The starting design is a nanobody that lies across a helix of its target, a YraN family protein, and reaches the neighbouring strand and loops. Every structure and binding effect described here is computed rather than measured.

Target sequence: MQGESVALAFLNLHGYHILAKRYRTPYGEIDIIARYETMIVCVEVKTRSTLNASLHAIQVRQQERIMNAYLHFIQSFPDYANDAVRFDVIVCAPNSKPLHIKNAFEANHD

Starting nanobody: QVQLQESGGGLVQPGGSLRLSCAASGTIFSLPLMGWYRQAPGKERELVASIGIKDRTAYAESVEGRFTISRDNVKNTLYLQMNSLKPEDTAMYYCRDRLRNSWGQGTQVTVSS

Co-folded model of the target and the binder:
């Protein structure tokens, strides 16, 4: 809960437009859906005692749930269906600025 | 990275059927978020059908009940079965890998009497 508020403020500060919070569907959920320029960014928020990017990998099952929720989102809001998508993690820890891990799923980019 | 190549388009009369294919090649571990889009002349490209994890599908309202998206994970091929075609289905059809944000070159579907 507190970590989500920090992540929202961080995203707003860095030019992201928040579209949804705690987006829940029968098939999965996304903590934050935002738009950056013309890209939809699905954000999973992790709260940790320290910032360590190597420890913040998203489990395969949770990646599946996030992706299914994204598909539900663009079906419900087809105006966003043409936008590219990126799946990010934001890691929040006490007394540290959030760590924003862009494109956190295992897909390759060109 | 992935390269996508659509095929199966053509000229068909109203009420007819076509099956589109999208062959994916390159270094591909999996294709978890795929979709078919179409673009009619003078219009924006629109999502027609999508297929996700565990073959969950979704369809645009205008094609639901007439079009079926499917996938062969052994061949890395995406399909769109289009039945009961109408003149308004005339468009260039594109395959898209949404996770990698990759597009095919498109295949033309023309429905006219």
């Amino acid at each position: 809960m507190q970590g989500e508020s920090v992540a929202l403020a961080f995203l707003n500060l860095h030019g992201y437009h928040i579209l949804a919070k705690r987006y829940r569907t029968p098939y999965g959920e996304i903590d934050i859906i935002a738009r950056y320029e013309t890209m939809i960014v699905c954000v999973e928020v992790k709260t940790r005692s320290t910032l360590n990017a190597s420890l913040h990998a998203i489990q395969v099952r949770q990646q599946e749930r996030i992706m299914n929720a994204y598909l539900h989102f663009i079906q419900s809001f087809p105006d966003y269906a043409n936008d590219a998508v990126r799946f990010d993690v934001i890691v929040c820890a006490p007394n540290s600025k959030p760590l924003h891990i862009k494109n956190a799923f295992e897909a390759n980019h060109d | 990275q992935v390269q996508l190549q659509e095929s199966g388009g053509g000229l068909v009369q109203p009420g007819g059927s076509l099956r589109l294919s999208c062959a994916a090649s390159g270094t591909i571990f999996s294709l978890p978020l795929m979709g078919w889009y179409r673009q009619a002349p003078g219009k924006e490209r629109e999502l027609v059908a999508s297929i996700g994890i565990k073959d969950r599908t979704a369809y645009a309202e205008s094609v639901e009940g007439r079009f079926t998206i499917s996938r062969d994970n052994v061949k890395n091929t995406l399909y769109l079965q289009m039945n009961s075609l109408k003149p308004e289905d005339t468009a260039m059809y594109y395959c898209r890998d949404r996770l990698r944000n990759s597009w095919g070159q498109g295949t033309q579907v023309t429905v006219s009497s």

Residues are numbered sequentially along each chain, not by an antibody scheme. In the binder's CDR1, Leu33 rests on a hydrophobic patch of target Met67, Leu71 and Phe87. CDR2 follows the helix from target Glu64 to Gln75, while framework Tyr37 and CDR3 Arg96 and Arg98 hydrogen-bond to the backbone of the target's Ala81–Asp83 loop. This design is the first reference, the running best from which each mutant is made.

## Mutant 1

Gly52→Thr with Arg56→Phe, both in CDR2, scores above the start and becomes the reference. Glycine only grazes the helix, whereas threonine meets target Met67 and Leu71. Phenylalanine keeps arginine's contact with target Tyr27 and adds Asn68 and Leu71. Better coverage of Leu71 probably helps, though neither swap is tested alone.

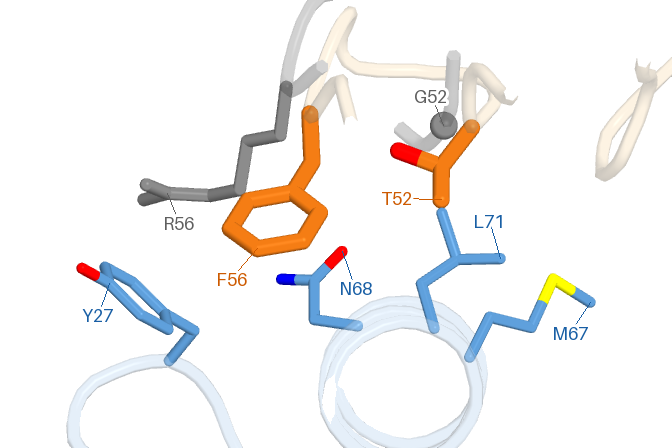
Gly52→Thr and Arg56→Phe, old side chains gray and new ones orange, with target Tyr27, Met67, Asn68 and Leu71 in blue. Only one of the repeated predictions is pictured each time, with dashes for its possible hydrogen bonds; only those that persist from model to model count as bonds in the text.

## Mutant 2

The calculation favors Leu33→Ile in CDR1 with Ala58→Val in CDR2, and both are carried forward. Isoleucine stays on target Met67, Leu71 and Phe87 but gives up Tyr70. Valine settles against target Leu71 and Gln75, where alanine hardly reaches Gln75, so the gain may come from burying more of the helix.

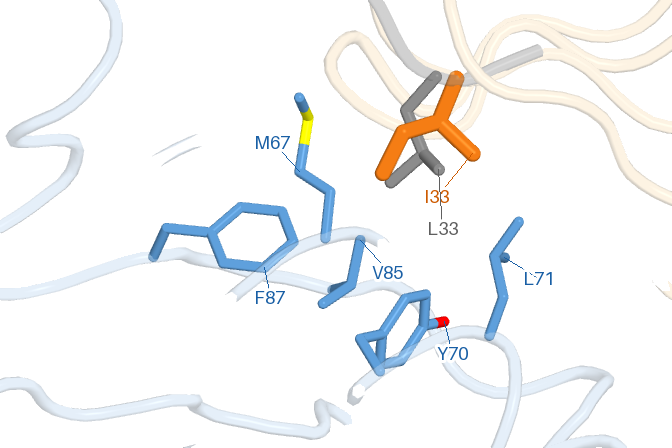
Leu33→Ile among target Met67, Tyr70, Leu71 and Phe87.

## Mutant 3

Thr52→Asn, Phe56→Asn and Tyr59→Trp together score far below the reference. No reliable pose emerges, so the new contacts are unknown. Thr52 and Phe56 both cover target Leu71, and polar amides plausibly make poor partners for that hydrocarbon.

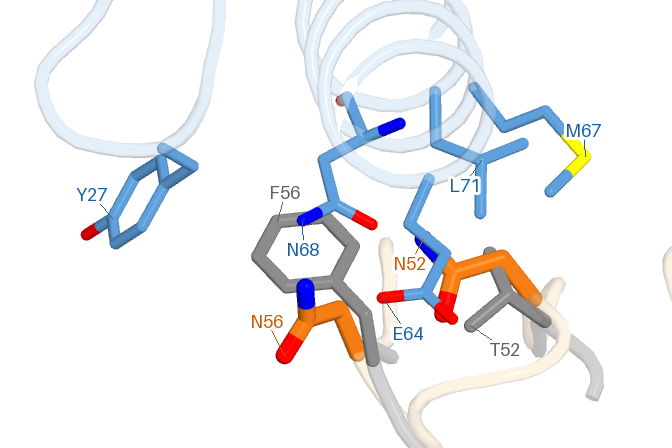
Thr52→Asn and Phe56→Asn, laid onto the reference pose near target Tyr27, Asn68 and Leu71.

## Mutant 4

Val58→His with Arg96→Phe is strongly disfavored, and the binder cannot be placed with confidence. Histidine puts a polar ring where valine meets target Leu71 and Gln75. Phenylalanine lacks the side-chain donors with which arginine can bond to the backbone of target Ala81 and Asn82. Either change could be responsible.

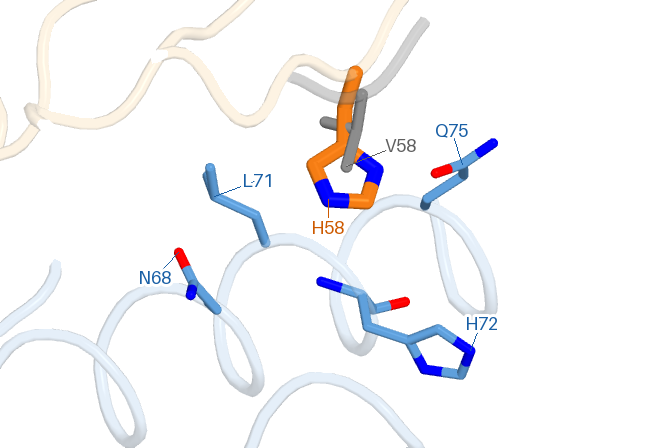
Val58→His beside target Leu71, His72 and Gln75.

## Mutant 5

Pairing Thr52→Leu with CDR3 Leu99→Ile drops the mutant far below the reference, with no dependable pose. The original residues touch target Leu71 and Phe87, respectively. Both replacements are hydrophobic, which suggests a problem of size or branching.

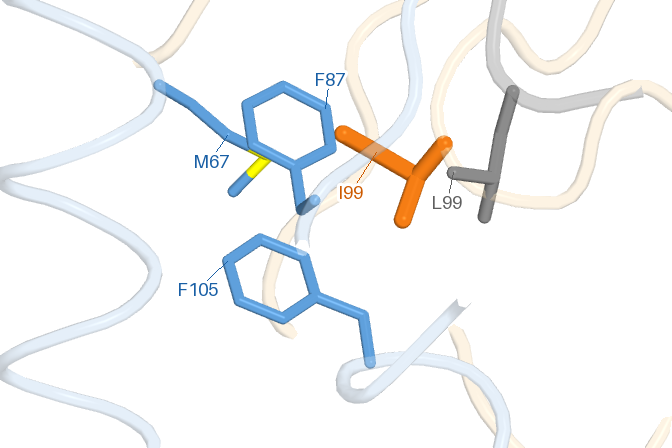
Leu99→Ile near target Met67, Phe87 and Phe105.

## Mutant 6

The calculation heavily disfavors Ser50→Arg in CDR2 with Arg98→Leu, leaving the pose uncertain. A long, charged arginine may not fit where serine lies against target Leu71. Leucine also cannot reproduce Arg98's hydrogen bonds to target Tyr70 and the backbone of Ala81 and Asp83, although their importance is not isolated here.

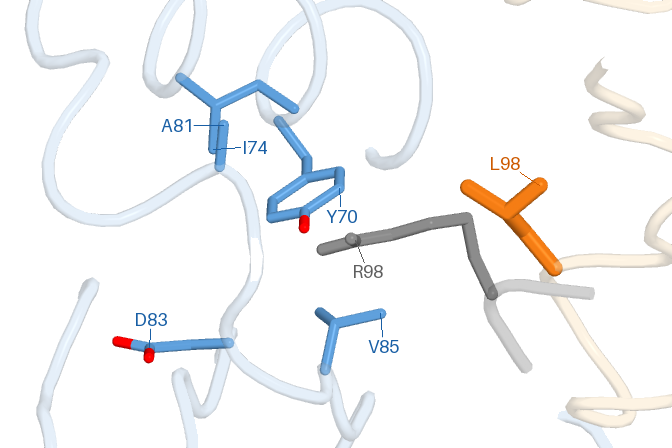
Arg98→Leu with target Tyr70, Ala81 and Asp83.

## Mutant 7

Ile51→Phe, Val58→Ser and Leu99→Asn score far below the reference, and the binder shifts. Position 51 still only brushes target Leu71, while serine loses valine's hold on the helix. Asn99 stays on target Phe87 and gains hydrogen bonds to the backbone of Val85 and Ala107, apparently too little to offset losses elsewhere.

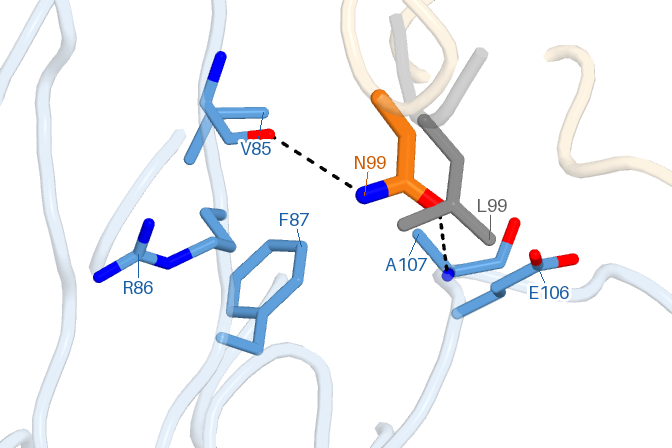
Leu99→Asn beside target Val85, Phe87, Glu106 and Ala107.

## Mutant 8

Thr52→Ser with Val58→Leu scores about level with the reference and is not kept. Serine trades packing against target Leu71 for a hydrogen bond to Asn68. Leucine retains target Leu71 and Gln75 and adds His72. Both positions seem to tolerate a close chemical relative.

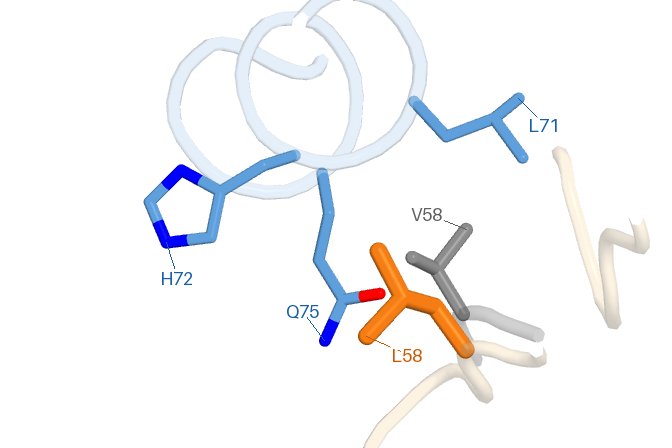
Val58→Leu against target Leu71, His72 and Gln75.

## Mutant 9

Ser50→Arg with Phe56→Trp is sharply disfavored and yields no trustworthy pose. Both swaps enlarge residues that already touch target Leu71, so crowding is a reasonable guess.

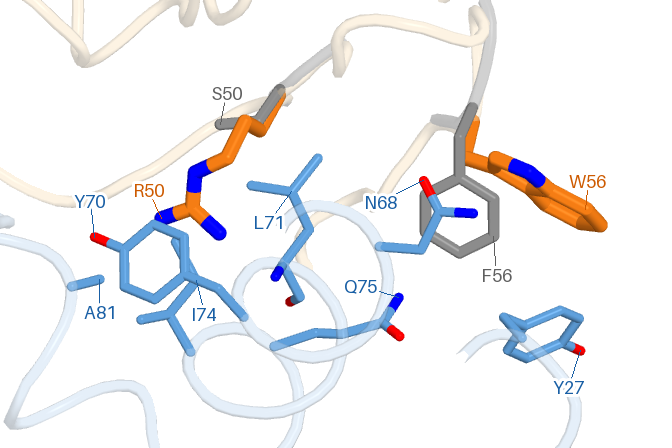
Ser50→Arg and Phe56→Trp, overlaid on the reference pose near target Tyr27, Leu71 and Ile74.

## Mutant 10

With Ile33→Thr and Arg96→Leu, the mutant scores far below the reference, and its placement is unresolved. Threonine would bring a hydroxyl into the patch of target Met67, Leu71 and Phe87. Leucine's side chain cannot hydrogen-bond to the target loop as Arg96 does.

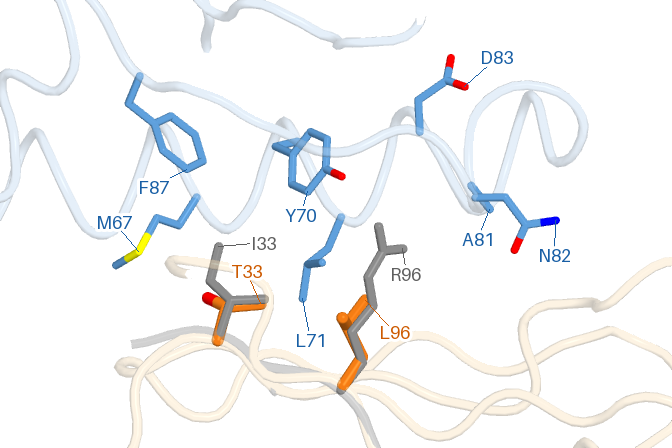
Ile33→Thr and Arg96→Leu, laid onto the reference pose with target Met67, Leu71, Ala81, Asn82 and Phe87.

## Mutant 11

The calculation strongly disfavors CDR1 Pro32→Leu combined with Phe56→Ile and Val58→Lys. In the reference, proline touches target Met67 and His109, and the other two residues cover Leu71. Losing a ring and adding a charge beside Leu71 could be costly, but without a credible pose the cause stays open.

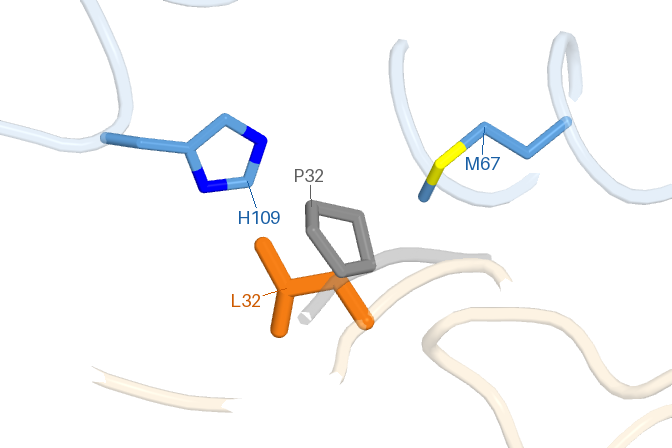
Pro32→Leu, superposed on the reference pose beside target Met67 and His109.

## Mutant 12

Arg96→Tyr with Asn101→Ile, both in CDR3, scores below the reference. Isoleucine touches target Ala84 as asparagine does, but tyrosine finds no lasting contact, and binder Tyr37 slips off target Asn82. A looser hold on this loop is the likely cost.

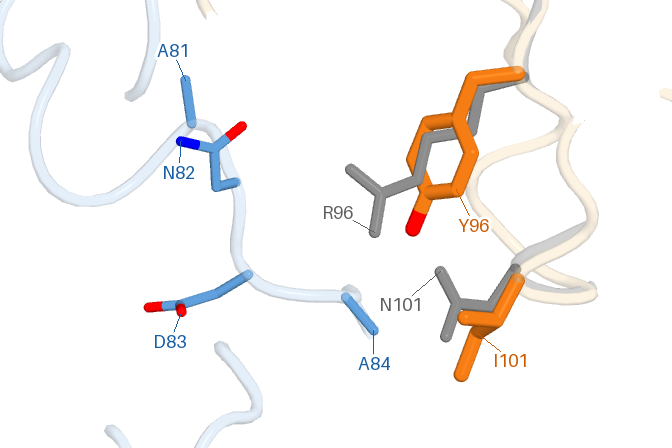
Arg96→Tyr and Asn101→Ile along target Ala81 to Ala84.

## Mutant 13

Pro32→Gly, Val58→Gly and Arg96→Met are disfavored by a wide margin. Position 32 loses target Met67 and His109, position 58 only skims Gln75, and methionine makes none of arginine's bonds to the loop. Thinning three parts of the interface at once probably explains the large drop.

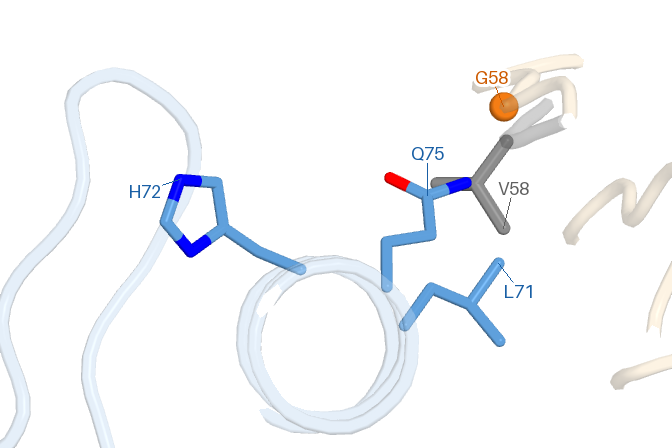
Val58→Gly opposite target Leu71, His72 and Gln75.

## Mutant 14

Ile51→Trp, Tyr59→Leu and Arg96→Val together score below the reference. Even tryptophan at 51 scarcely reaches target Leu71. The binder's backbone at 59 loses its hydrogen bond to target Gln75, and Val96 lets go of Ala81 and Asn82, so missing polar contacts may be responsible.

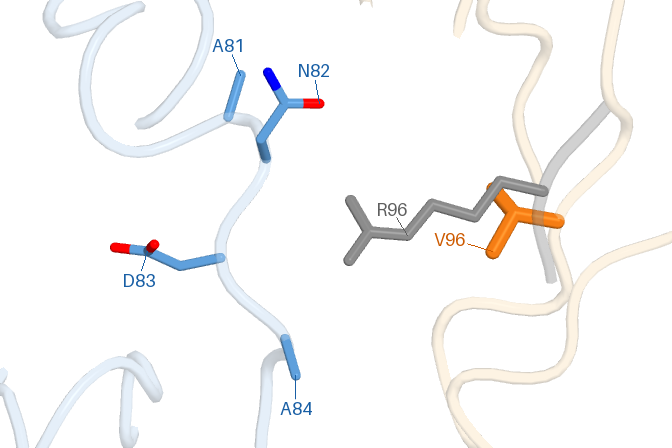
Arg96→Val near target Ala81, Asn82 and Asp83.

## Mutant 15

Pro32→Leu, Lys54→Ser and Arg98→Pro are favored by the calculation, and all three enter the reference. Leucine keeps target Met67 and His109 and extends to Phe105 and Glu106. Serine, like lysine, touches target Glu64.

Pro98 gives up arginine's hydrogen bonds, but rests on target Val85 and forms a backbone-to-backbone hydrogen bond with it. Its ring may hold CDR3 in a shape suited to that strand. The credit cannot be divided, but Arg98 proves replaceable, and Leu32, also present in mutant 11, is acceptable in different company.

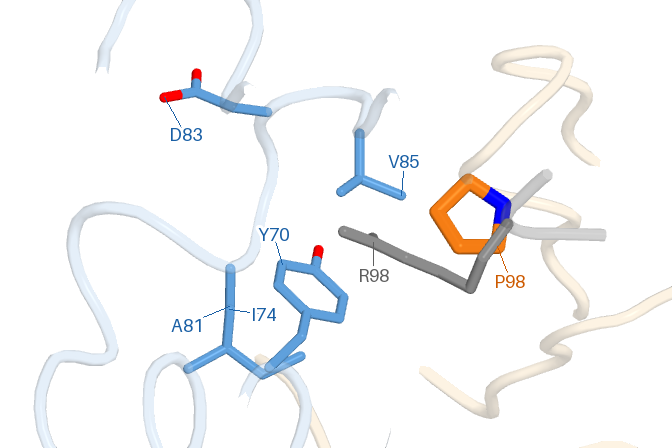
Arg98→Pro with target Tyr70, Ala81, Asp83 and Val85.

## Mutant 16

Phe29→Val in CDR1, with Leu99→Phe and Arg100→Pro in CDR3, scores far below the new reference. Valine loses the contact with target Asp110. Phe99 keeps target Val85 and Phe87 but not Glu106, and proline removes Arg100's salt bridge to that same glutamate. Leaving Glu106 without these partners plausibly contributes.

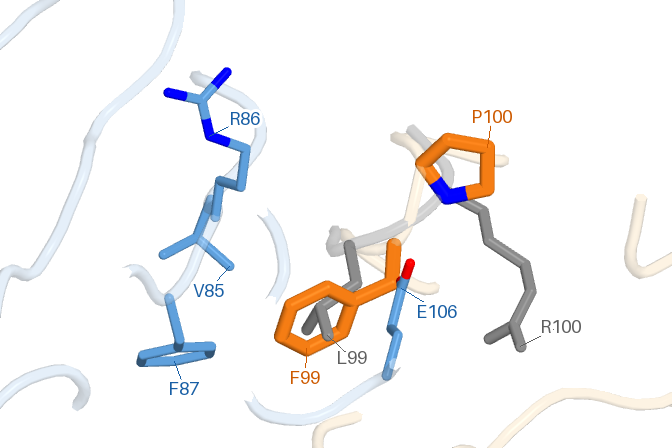
Leu99→Phe and Arg100→Pro beside target Val85, Phe87 and Glu106.

## Mutant 17

The calculation is roughly indifferent to Ser30→His with Tyr59→Arg, so the reference stands. Position 30 exchanges a hydrogen bond to target Asp110 for packing and a hydrogen bond at His109. Arg59 preserves the bond to target Gln75, which comes from the binder's backbone.

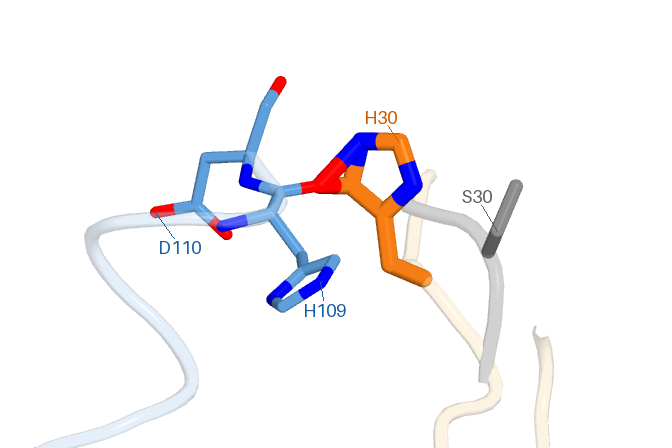
Ser30→His next to target His109 and Asp110.

## The resulting design

The best design is mutant 15, which scores far above the start and has a confidently predicted interface. It carries Pro32→Leu, Leu33→Ile, Gly52→Thr, Lys54→Ser, Arg56→Phe, Ala58→Val and Arg98→Pro.

Final sequence: QVQLQESGGGLVQPGGSLRLSCAASGTIFSLLIMGWYRQAPGKERELVASITISDFTVYAESVEGRFTISRDNVKNTLYLQMNSLKPEDTAMYYCRDPLRNSWGQGTQVTVSS

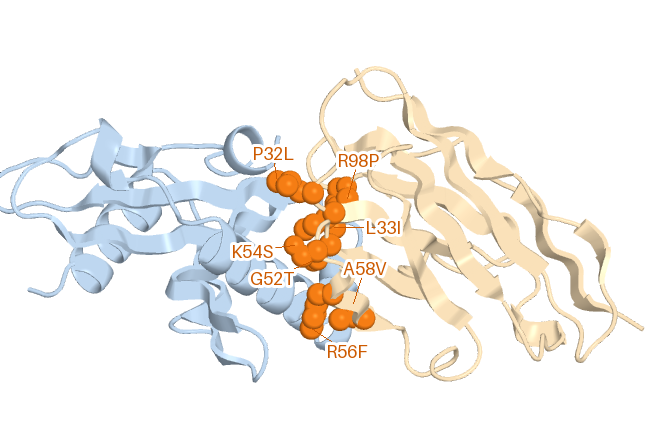
The final complex, with the target pale blue, the binder pale orange and side chains that differ from the start as orange spheres.

The predictions favor a binder that covers target Met67, Leu71 and Phe87 with closely fitting, mostly nonpolar side chains. That means leucine at 32 and 99, isoleucine at 33, a small threonine or serine at 52, phenylalanine at 56, and valine or leucine at 58. Around this core they favor polar anchors: Arg96 on the backbone of the target's Ala81–Asp83 loop, the backbone of Pro98 paired with target Val85, and Arg100 opposite target Glu106.

Because the swaps come in groups, the cautions are inferences. The predictions argue against replacing Arg96 or Leu99, placing arginine at 50, going larger than threonine at 52, or putting glycine or a polar or charged residue at 58. Every mutant that does one of these scores below its reference.